The target is a pyridoxamine 5'-phosphate oxidase N-terminal domain-containing protein from Desulfovibrionales.

Target sequence: MRPMTDEEIATLVRRSKWATICSASSEGVPYAVEATPYSDGGDVCFMINPRGGTWKNLCSNPKVLLKYTLTNSRLTWWAGVSAFGTGRFDPDPEAISRGFLLLGEVMGEDYSGVASRPSRPGFSPLLRVTVEQWTGRCSAAPNAPLFTSSSPL

Starting minibinder sequence: DDDDEAEDRLFRFLRRYLRDQGDDDDDDWFAEIFYDELASLLAHSHDDDDFTDAQERFMRFMRAMNMGFDDRFLRRMLGDFFSFLDDFFRR

Folding the sequences together gives this model.
């Protein structure tokens, strides 16, 4: 077991189809949901409930933790990445439209129908997270590669 | 016509389901997003295999946006939607 390199962190994040989005109220009450991340302009983005628990928390506390966890079924291979940053719901209609197309690329789907829907002013499903620090740990031995032909990704 | 009535029923069904999540004012927007994706998938469904594929792809879309739902409720909700659509649209 060892820390991940920057390249290994980037690879896990790029290949991941889901992450846990962690937020907290102003009083520190935690909340977490899972959604599919996509990348836009160096930020990590999600399309999620525009008035859910994450939105409520971010109204008073912008801090976000993103957690990427992957294992094989026997737990002999594992990797965990944490992204510490700040989040906001991005109201830009062009960012929302582009975001559905980018999410479609991640999912292998065509979301152009949803992407063409007119935006509702001040109302956004687009959670944008600006990551300030990346960390990761994995099951690999200190001198062994993490990603091989037998790894889950 | 029949297509307009079916669309209205589906919209009311989606709004009713989402209201159980506790926010009436936001339900219309979220329901419209789900409807647009579902309508796009069904426009390309021509047989039972296509219809099953559309269900799986719609589930993936919902999970991409709404993984906070209990998995049991999500599976039941999608089953209810597709049973309703099968009875109404594919007859």
């Amino acid at each position: 077991m060892r820390p991940m390199t920057d390249e290994e962190i980037a690879t896990l994040v790029r290949r991941s189809k889901w992450a846990t989005i962690c937020s907290a109220s102003s009083e520190g009450v935690p909340y977490a949901v899972e959604a599919t991340p996509y990348s836009d302009g160096g930020d990590v983005c999600f399309m999620i409930n525009p008035r859910g628990g994450t939105w409520k928390n971010l109204c008073s506390n912008p801090k976000v933790l993103l957690k990427y966890t992957l294992t094989n079924s026997r737990l002999t291979w594992w990797a965990g990445v944490s992204a510490f940053g700040t989040g906001r719901f991005d109201p830009d209609p062009e960012a929302i439209s582009r975001g559905f197309l980018l999410l479609g690329e991640v999912m292998g789907e065509d979301y152009s129908g949803v992407a063409s829907r007119p935006s509702r002013p001040g109302f956004s499903p687009l959670l944008r997270v600006t990551v300030e620090q990346w960390t990761g740990r994995c099951s690999a031995a200190p001198n062994a590669p993490l990603f091989t032909s037998s790894s889950p990704l | 016509d029949d297509d307009d009535e079916a669309e209205d029923r589906l919209f009311r069904f989606l709004r009713r389901y989402l209201r159980d999540q506790g926010d009436d004012d936001d339900d219309d927007w979220f329901a419209e997003i789900f409807y647009d994706e579902l309508a796009s998938l069904l426009a390309h469904s021509h047989d039972d295999d296509d219809f099953t594929d559309a269900q799986e792809r719609f589930m993936r879309f919902m999970r991409a946006m709404n993984m906070g739902f209990d998995d049991r409720f999500l599976r039941r909700m999608l089953g209810d939607f597709f049973s309703f659509l099968d009875d109404f649209f594919r007859r």

All structures and binding effects here are computed predictions, and experiments could show otherwise.

The first mutant carries F30S and E37D, both in the binder's second helix, where Phe30 rests against the target's Asn49 and Pro50, and Glu37 against the target's Tyr111. It ranks lower, so the starting design remains the reference, the best design so far. The mutant cannot be placed reliably on the target. Shortening these side chains probably removes useful packing, though either mutation could be responsible.

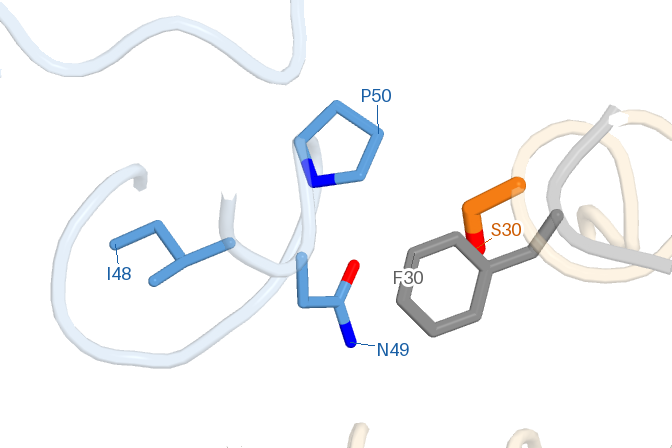
F30S is shown with the old side chain in gray, the new one in orange, and target residues Ile48, Asn49 and Pro50 in blue. Dashes in these pictures mark polar contacts in a single prediction; a bond that most other predictions lack is treated as absent in the text.

F30Y and E37H revisit those positions, joined by F61W in the third helix, where Phe61 lies against target residues Tyr111 and Val114. Predicted binding is essentially unchanged, and the reference stays. Tyr30 hydrogen-bonds to target Asn49, while His37 and Trp61 both meet target Tyr111 and Val114. Lost contacts, from position 30 to target Pro50 and from binder Ala64 to target Leu103, may offset these gains.

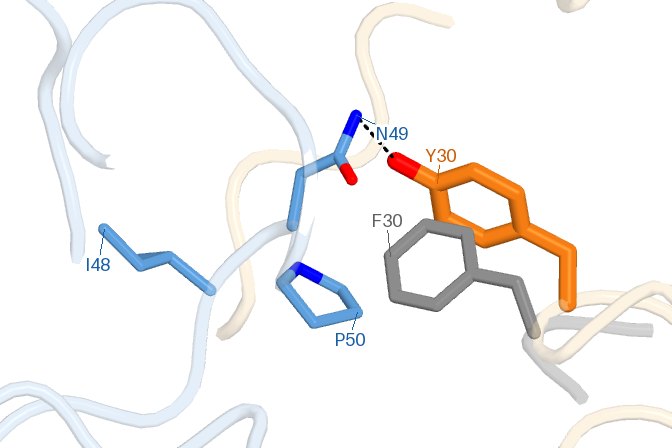
F30Y beside target Ile48, Asn49 and Pro50.

R60F and R63W replace two arginines in the third helix. Arg60 leans on target Met107 and forms a salt bridge with target Glu109, whereas Arg63 only grazes target Ala35. The mutant is a poorer predicted binder and is set aside. Its placement is uncertain, but an uncharged phenylalanine cannot keep the salt bridge, which is one plausible cost.

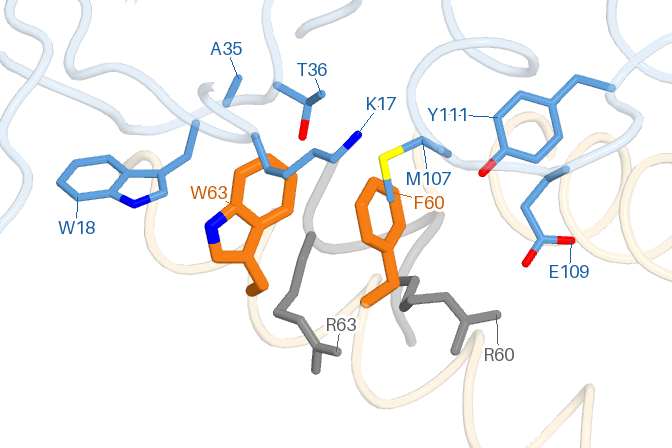
R60F and R63W, laid onto the earlier design's pose, near target Trp18, Ala35, Met107 and Glu109.

E37Q neutralizes the glutamate beside target Tyr111, and M65L alters a loop residue that contacts target Met47 and Phe100. Together they are predicted to strengthen binding, and this mutant becomes the reference. Gln37 keeps its partner, while Leu65 retains only target Met47. A neutral amide may suit the aromatic surface, or the shorter leucine may fit more easily, but their effects cannot be separated.

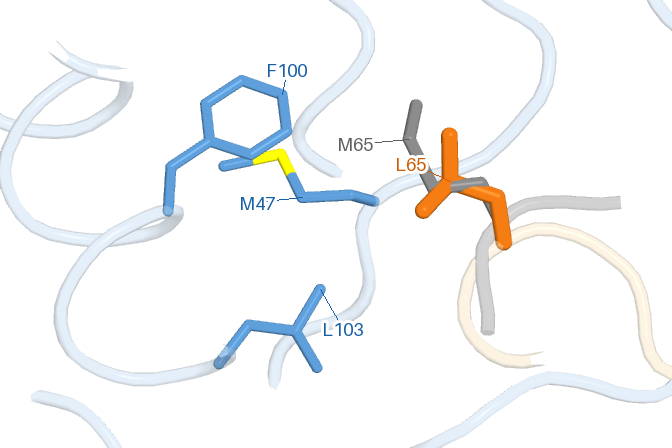
M65L among target Met47, Phe100 and Leu103.

The next mutant combines F30W, D36E and L65A. In the reference, Phe30 lies by the target's Asn49–Pro50 loop, Asp36 pairs with target Arg117, and Leu65 touches target Met47. The combination ranks higher, and all three mutations are carried forward.

Trp30 sits on target Pro50, and the longer Glu36 keeps the salt bridge while also lying along target Gly113, Val114 and Arg117. Ala65 makes only glancing contact. The binder shifts: its Met67 leaves target Glu34, and its Asn66 gains hydrogen bonds to the backbone of target Glu34 and Met47. A small residue at 65 may let the loop settle this way, although this mutant alone cannot assign the credit.

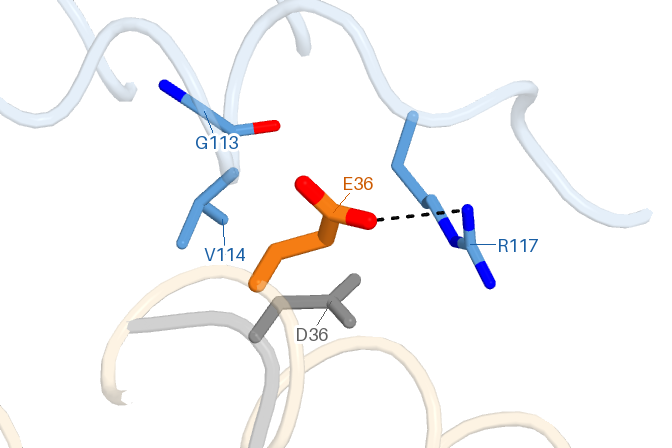
D36E alongside target Gly113, Val114 and Arg117.

H44Q and D48P change residues in the second helix and the following loop, neither in lasting contact with the target. The pair is predicted to stabilize the complex and joins the reference. The new residues also stay off the interface, so contacts do not explain the gain. Proline restricts backbone motion and might stiffen the loop.

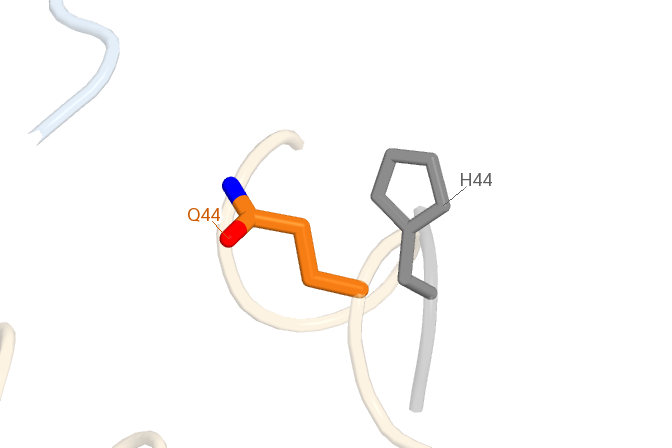
H44Q, with no target residue near enough to draw.

D23I puts a hydrophobic side chain in place of a loop aspartate that has no stable partner on the target. The result is a better predicted binder and the new reference. Ile23 has no such partner either, but nearby binder Asp26 moves from target Phe123 to target Arg120. The benefit is probably indirect, perhaps through a loop shape that brings these opposite charges together.

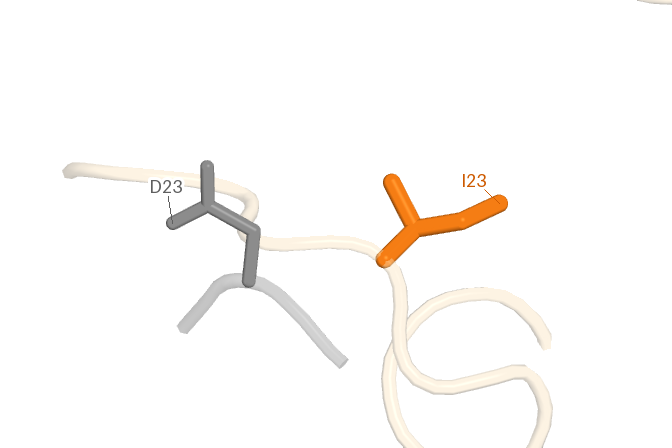
D23I, with the old binder laid onto the new pose and no target residue near enough to draw.

A65L restores leucine where Ala65 just brushes target Met47 and Leu103. This single mutation is predicted to weaken binding, so alanine stays. Leu65 presses against target Met47, but binder Phe61 loses target Phe100, and binder Asp26 loses its salt bridge to target Arg120, which binder Asp27 now touches. The extra bulk appears to buy one local contact at the expense of the wider fit.

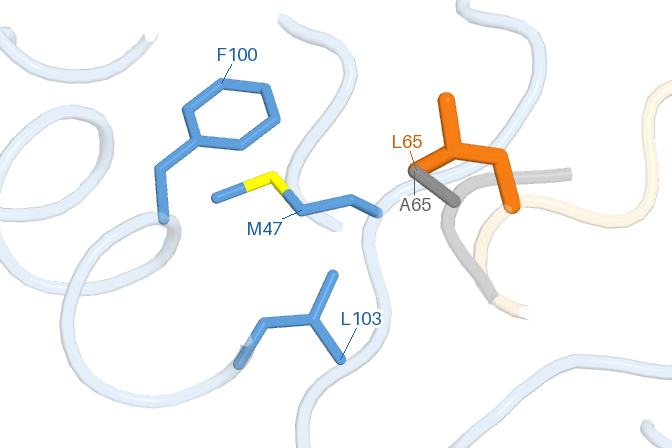
A65L facing target Met47, Phe100 and Leu103.

A65V changes the same alanine, this time with M67R. In the reference, Met67 nestles among target Met47, Ile48, Phe100 and Pro125, and its backbone hydrogen-bonds to target Asn49. The mutant ranks far lower and is discarded. Val65 contacts target Met47, but Arg67 lies against target Glu34, and binder Asn66 loses its hydrogen bonds to both of those residues. A charged side chain is probably unsuited to methionine's largely nonpolar site, and the branched valine may add to the penalty.

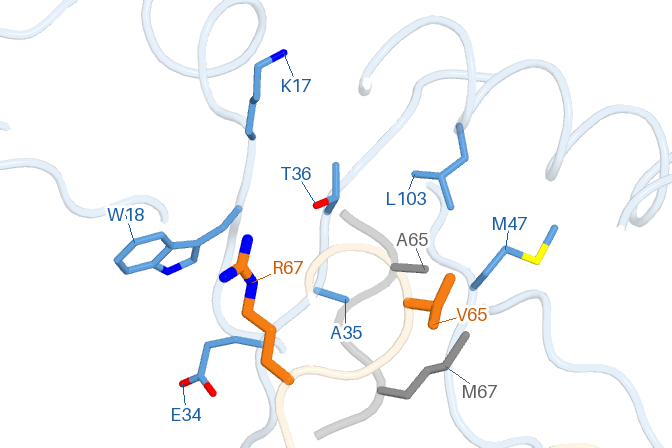
M67R and A65V, with the old binder laid onto the new pose, near target Glu34, Thr36, Met47 and Leu103.

A6M and E7Y, at first-helix positions off the interface, accompany A65L at the alanine near target Met47. The set is predicted to destabilize the complex and is not kept. Met6 and Tyr7 find no steady partners, while Leu65 again meets target Met47, with the same losses at binder Asp26 and Phe61. The resemblance to A65L alone points to leucine as the likely cause.

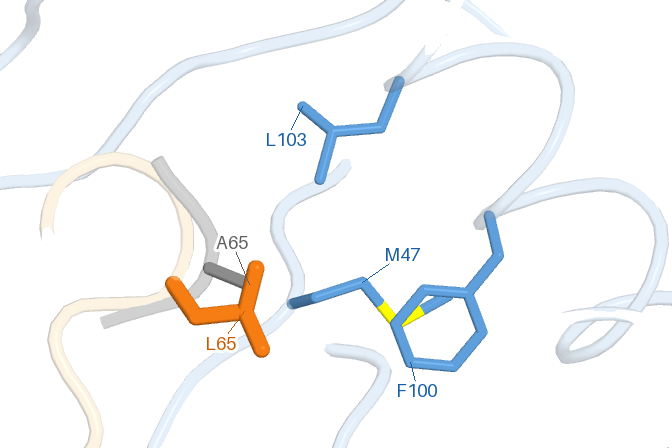
A65L with target Met47, Phe100 and Leu103 around it.

A65K places a long, positively charged side chain where alanine lightly touches target Met47 and Leu103. It yields a far poorer predicted binder, and the reference stands. Lys65 contacts both residues and also target Phe100, yet binder Asp26 parts from target Arg120 and binder Glu36 from target Gly113. Drawing a charge out of water into nonpolar surroundings probably compounds the cost of bulk.

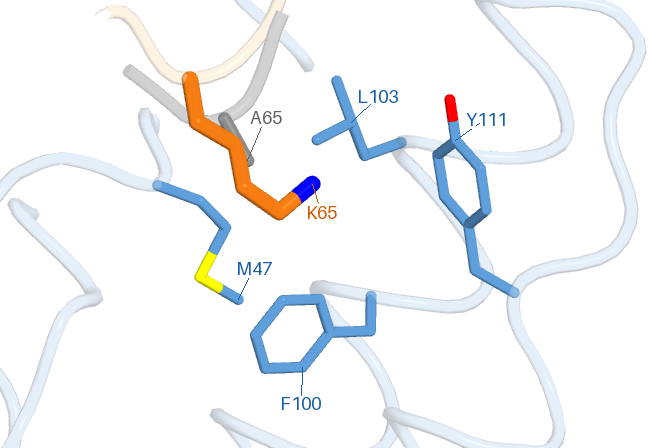
A65K among target Met47, Phe100, Leu103 and Tyr111.

Another mutant unites E7Y, E36D and A65L. Glu7 is off the interface, Ala65 skims the target, and Glu36 spans target Gly113, Val114 and Arg117. It ranks lower and is dropped. Asp36 keeps only the salt bridge, Tyr7 remains unengaged, and the losses seen with Leu65 recur. Since A65L is unfavorable by itself, any added cost of shortening residue 36 is unresolved.

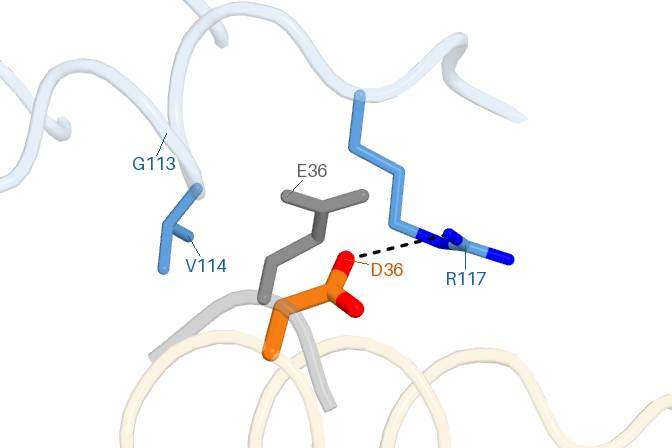
E36D next to target Gly113, Val114 and Arg117.

D28G and Q55R alter a loop residue and a third-helix residue, neither of which consistently reaches the target. The mutant ranks about level with the reference, which is retained. Both new residues likewise stay clear. Binder Asp27 replaces Asp26 against target Arg120 and the salt bridge is lost, suggesting that losing this bridge does not by itself explain the results at position 65.

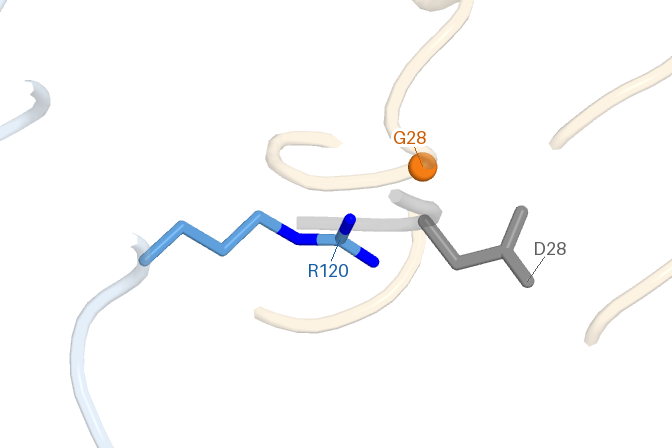
D28G with target Arg120.

W30I and Q37L put aliphatic side chains where Trp30 meets target Pro50 and Gln37 meets target Tyr111. Little change in binding is predicted, and neither is adopted. Ile30 loses steady contact with the target, whereas Leu37 reaches both target Tyr111 and Val114. The loss and gain may cancel, or both positions may simply be tolerant.

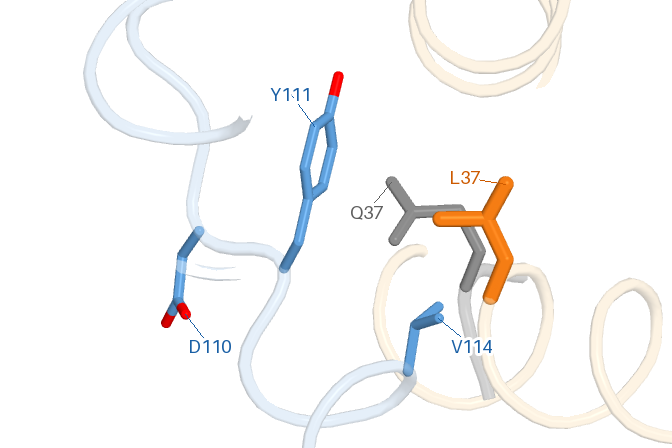
Q37L near target Asp110, Tyr111 and Val114.

Q37M replaces the same glutamine, while R60K replaces the arginine that hydrogen-bonds to the backbone of target Met107 and pairs with target Glu109. This is a comparable predicted binder, leaving the reference unchanged. Met37 covers target Tyr111 and Val114. Lys60 preserves both polar interactions, so either long, positive side chain seems adequate here.

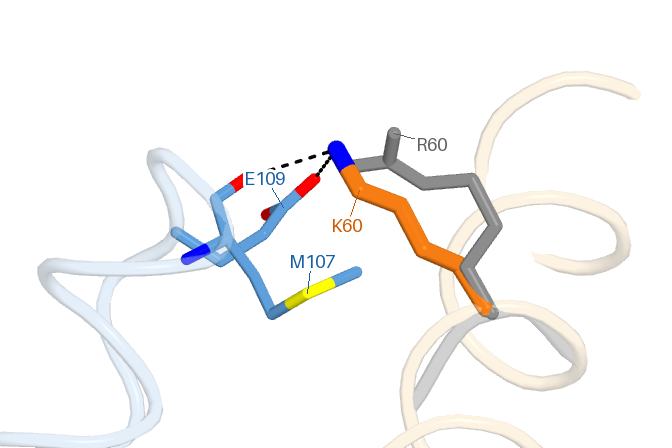
R60K opposite target Met107 and Glu109.

E36D, R57K and M67L each conserve chemical character. They affect Glu36, which lies along target Gly113, Val114 and Arg117; Arg57, which pairs with target Glu109; and Met67 in its nonpolar site. Binding is predicted to weaken, and the reference holds. Asp36 keeps its salt bridge but loses target Gly113, Lys57 touches target Glu109 without a salt bridge, and Leu67 reaches only target Ile48. Reach and shape probably matter as well as chemical class, though no one mutation can be blamed.

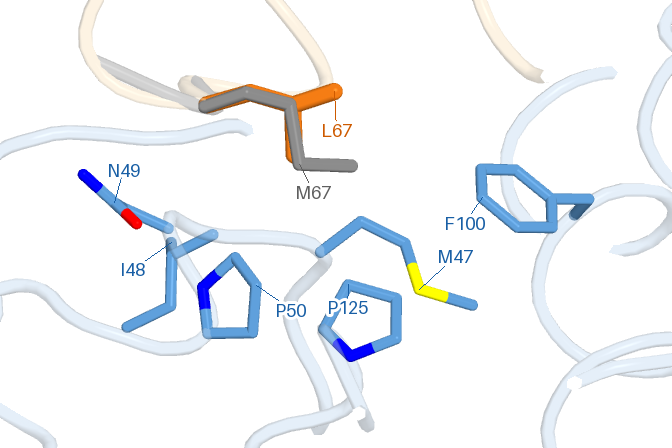
M67L amid target Met47, Ile48, Asn49, Phe100 and Pro125.

The best design overall carries D23I, F30W, D36E, E37Q, H44Q, D48P and M65A. It ranks far higher than the starting design, and its interface is predicted with confidence.

Final sequence: DDDDEAEDRLFRFLRRYLRDQGIDDDDDWWAEIFYEQLASLLAQSHDPDDFTDAQERFMRFMRAANMGFDDRFLRRMLGDFFSFLDDFFRR

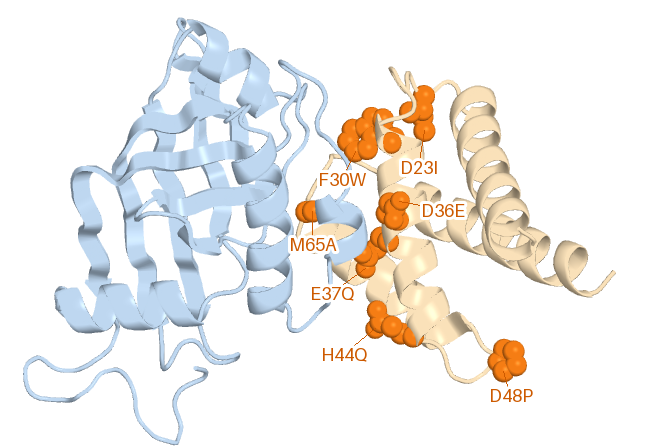
The final complex, with the target pale blue, the binder pale orange, and side chains that differ from the start as orange spheres.

Against this target, the predictions favor a closely fitted binder loop: a small alanine at 65, Asn66 hydrogen-bonded to the backbone of target Glu34, Met47 and Asn49, and a flexible, nonpolar Met67 among target Met47, Ile48, Phe100 and Pro125. Nearby, binder Ala64 makes a backbone hydrogen bond with target Thr36. Aromatic side chains cover further nonpolar surface, with Phe61 on target Phe100, Tyr111 and Val114, and Trp29, which is never varied, on target Phe123 and Pro125.

Around this core, the favored design matches the target's charges. Binder Glu32 and Glu36 face target Arg117, while Arg57 and an arginine or lysine at 60 face target Glu109. Positions 30 and 37 accept several medium or large side chains, and Ile23 and the Gln44–Pro48 pair appear to help without steady target contact. The predictions argue most clearly against added bulk or positive charge at 65. With less certainty, because the mutations come in combination, they also disfavor replacing Met67, giving up the salt bridges to target Glu109, and putting short polar residues at both 30 and 37.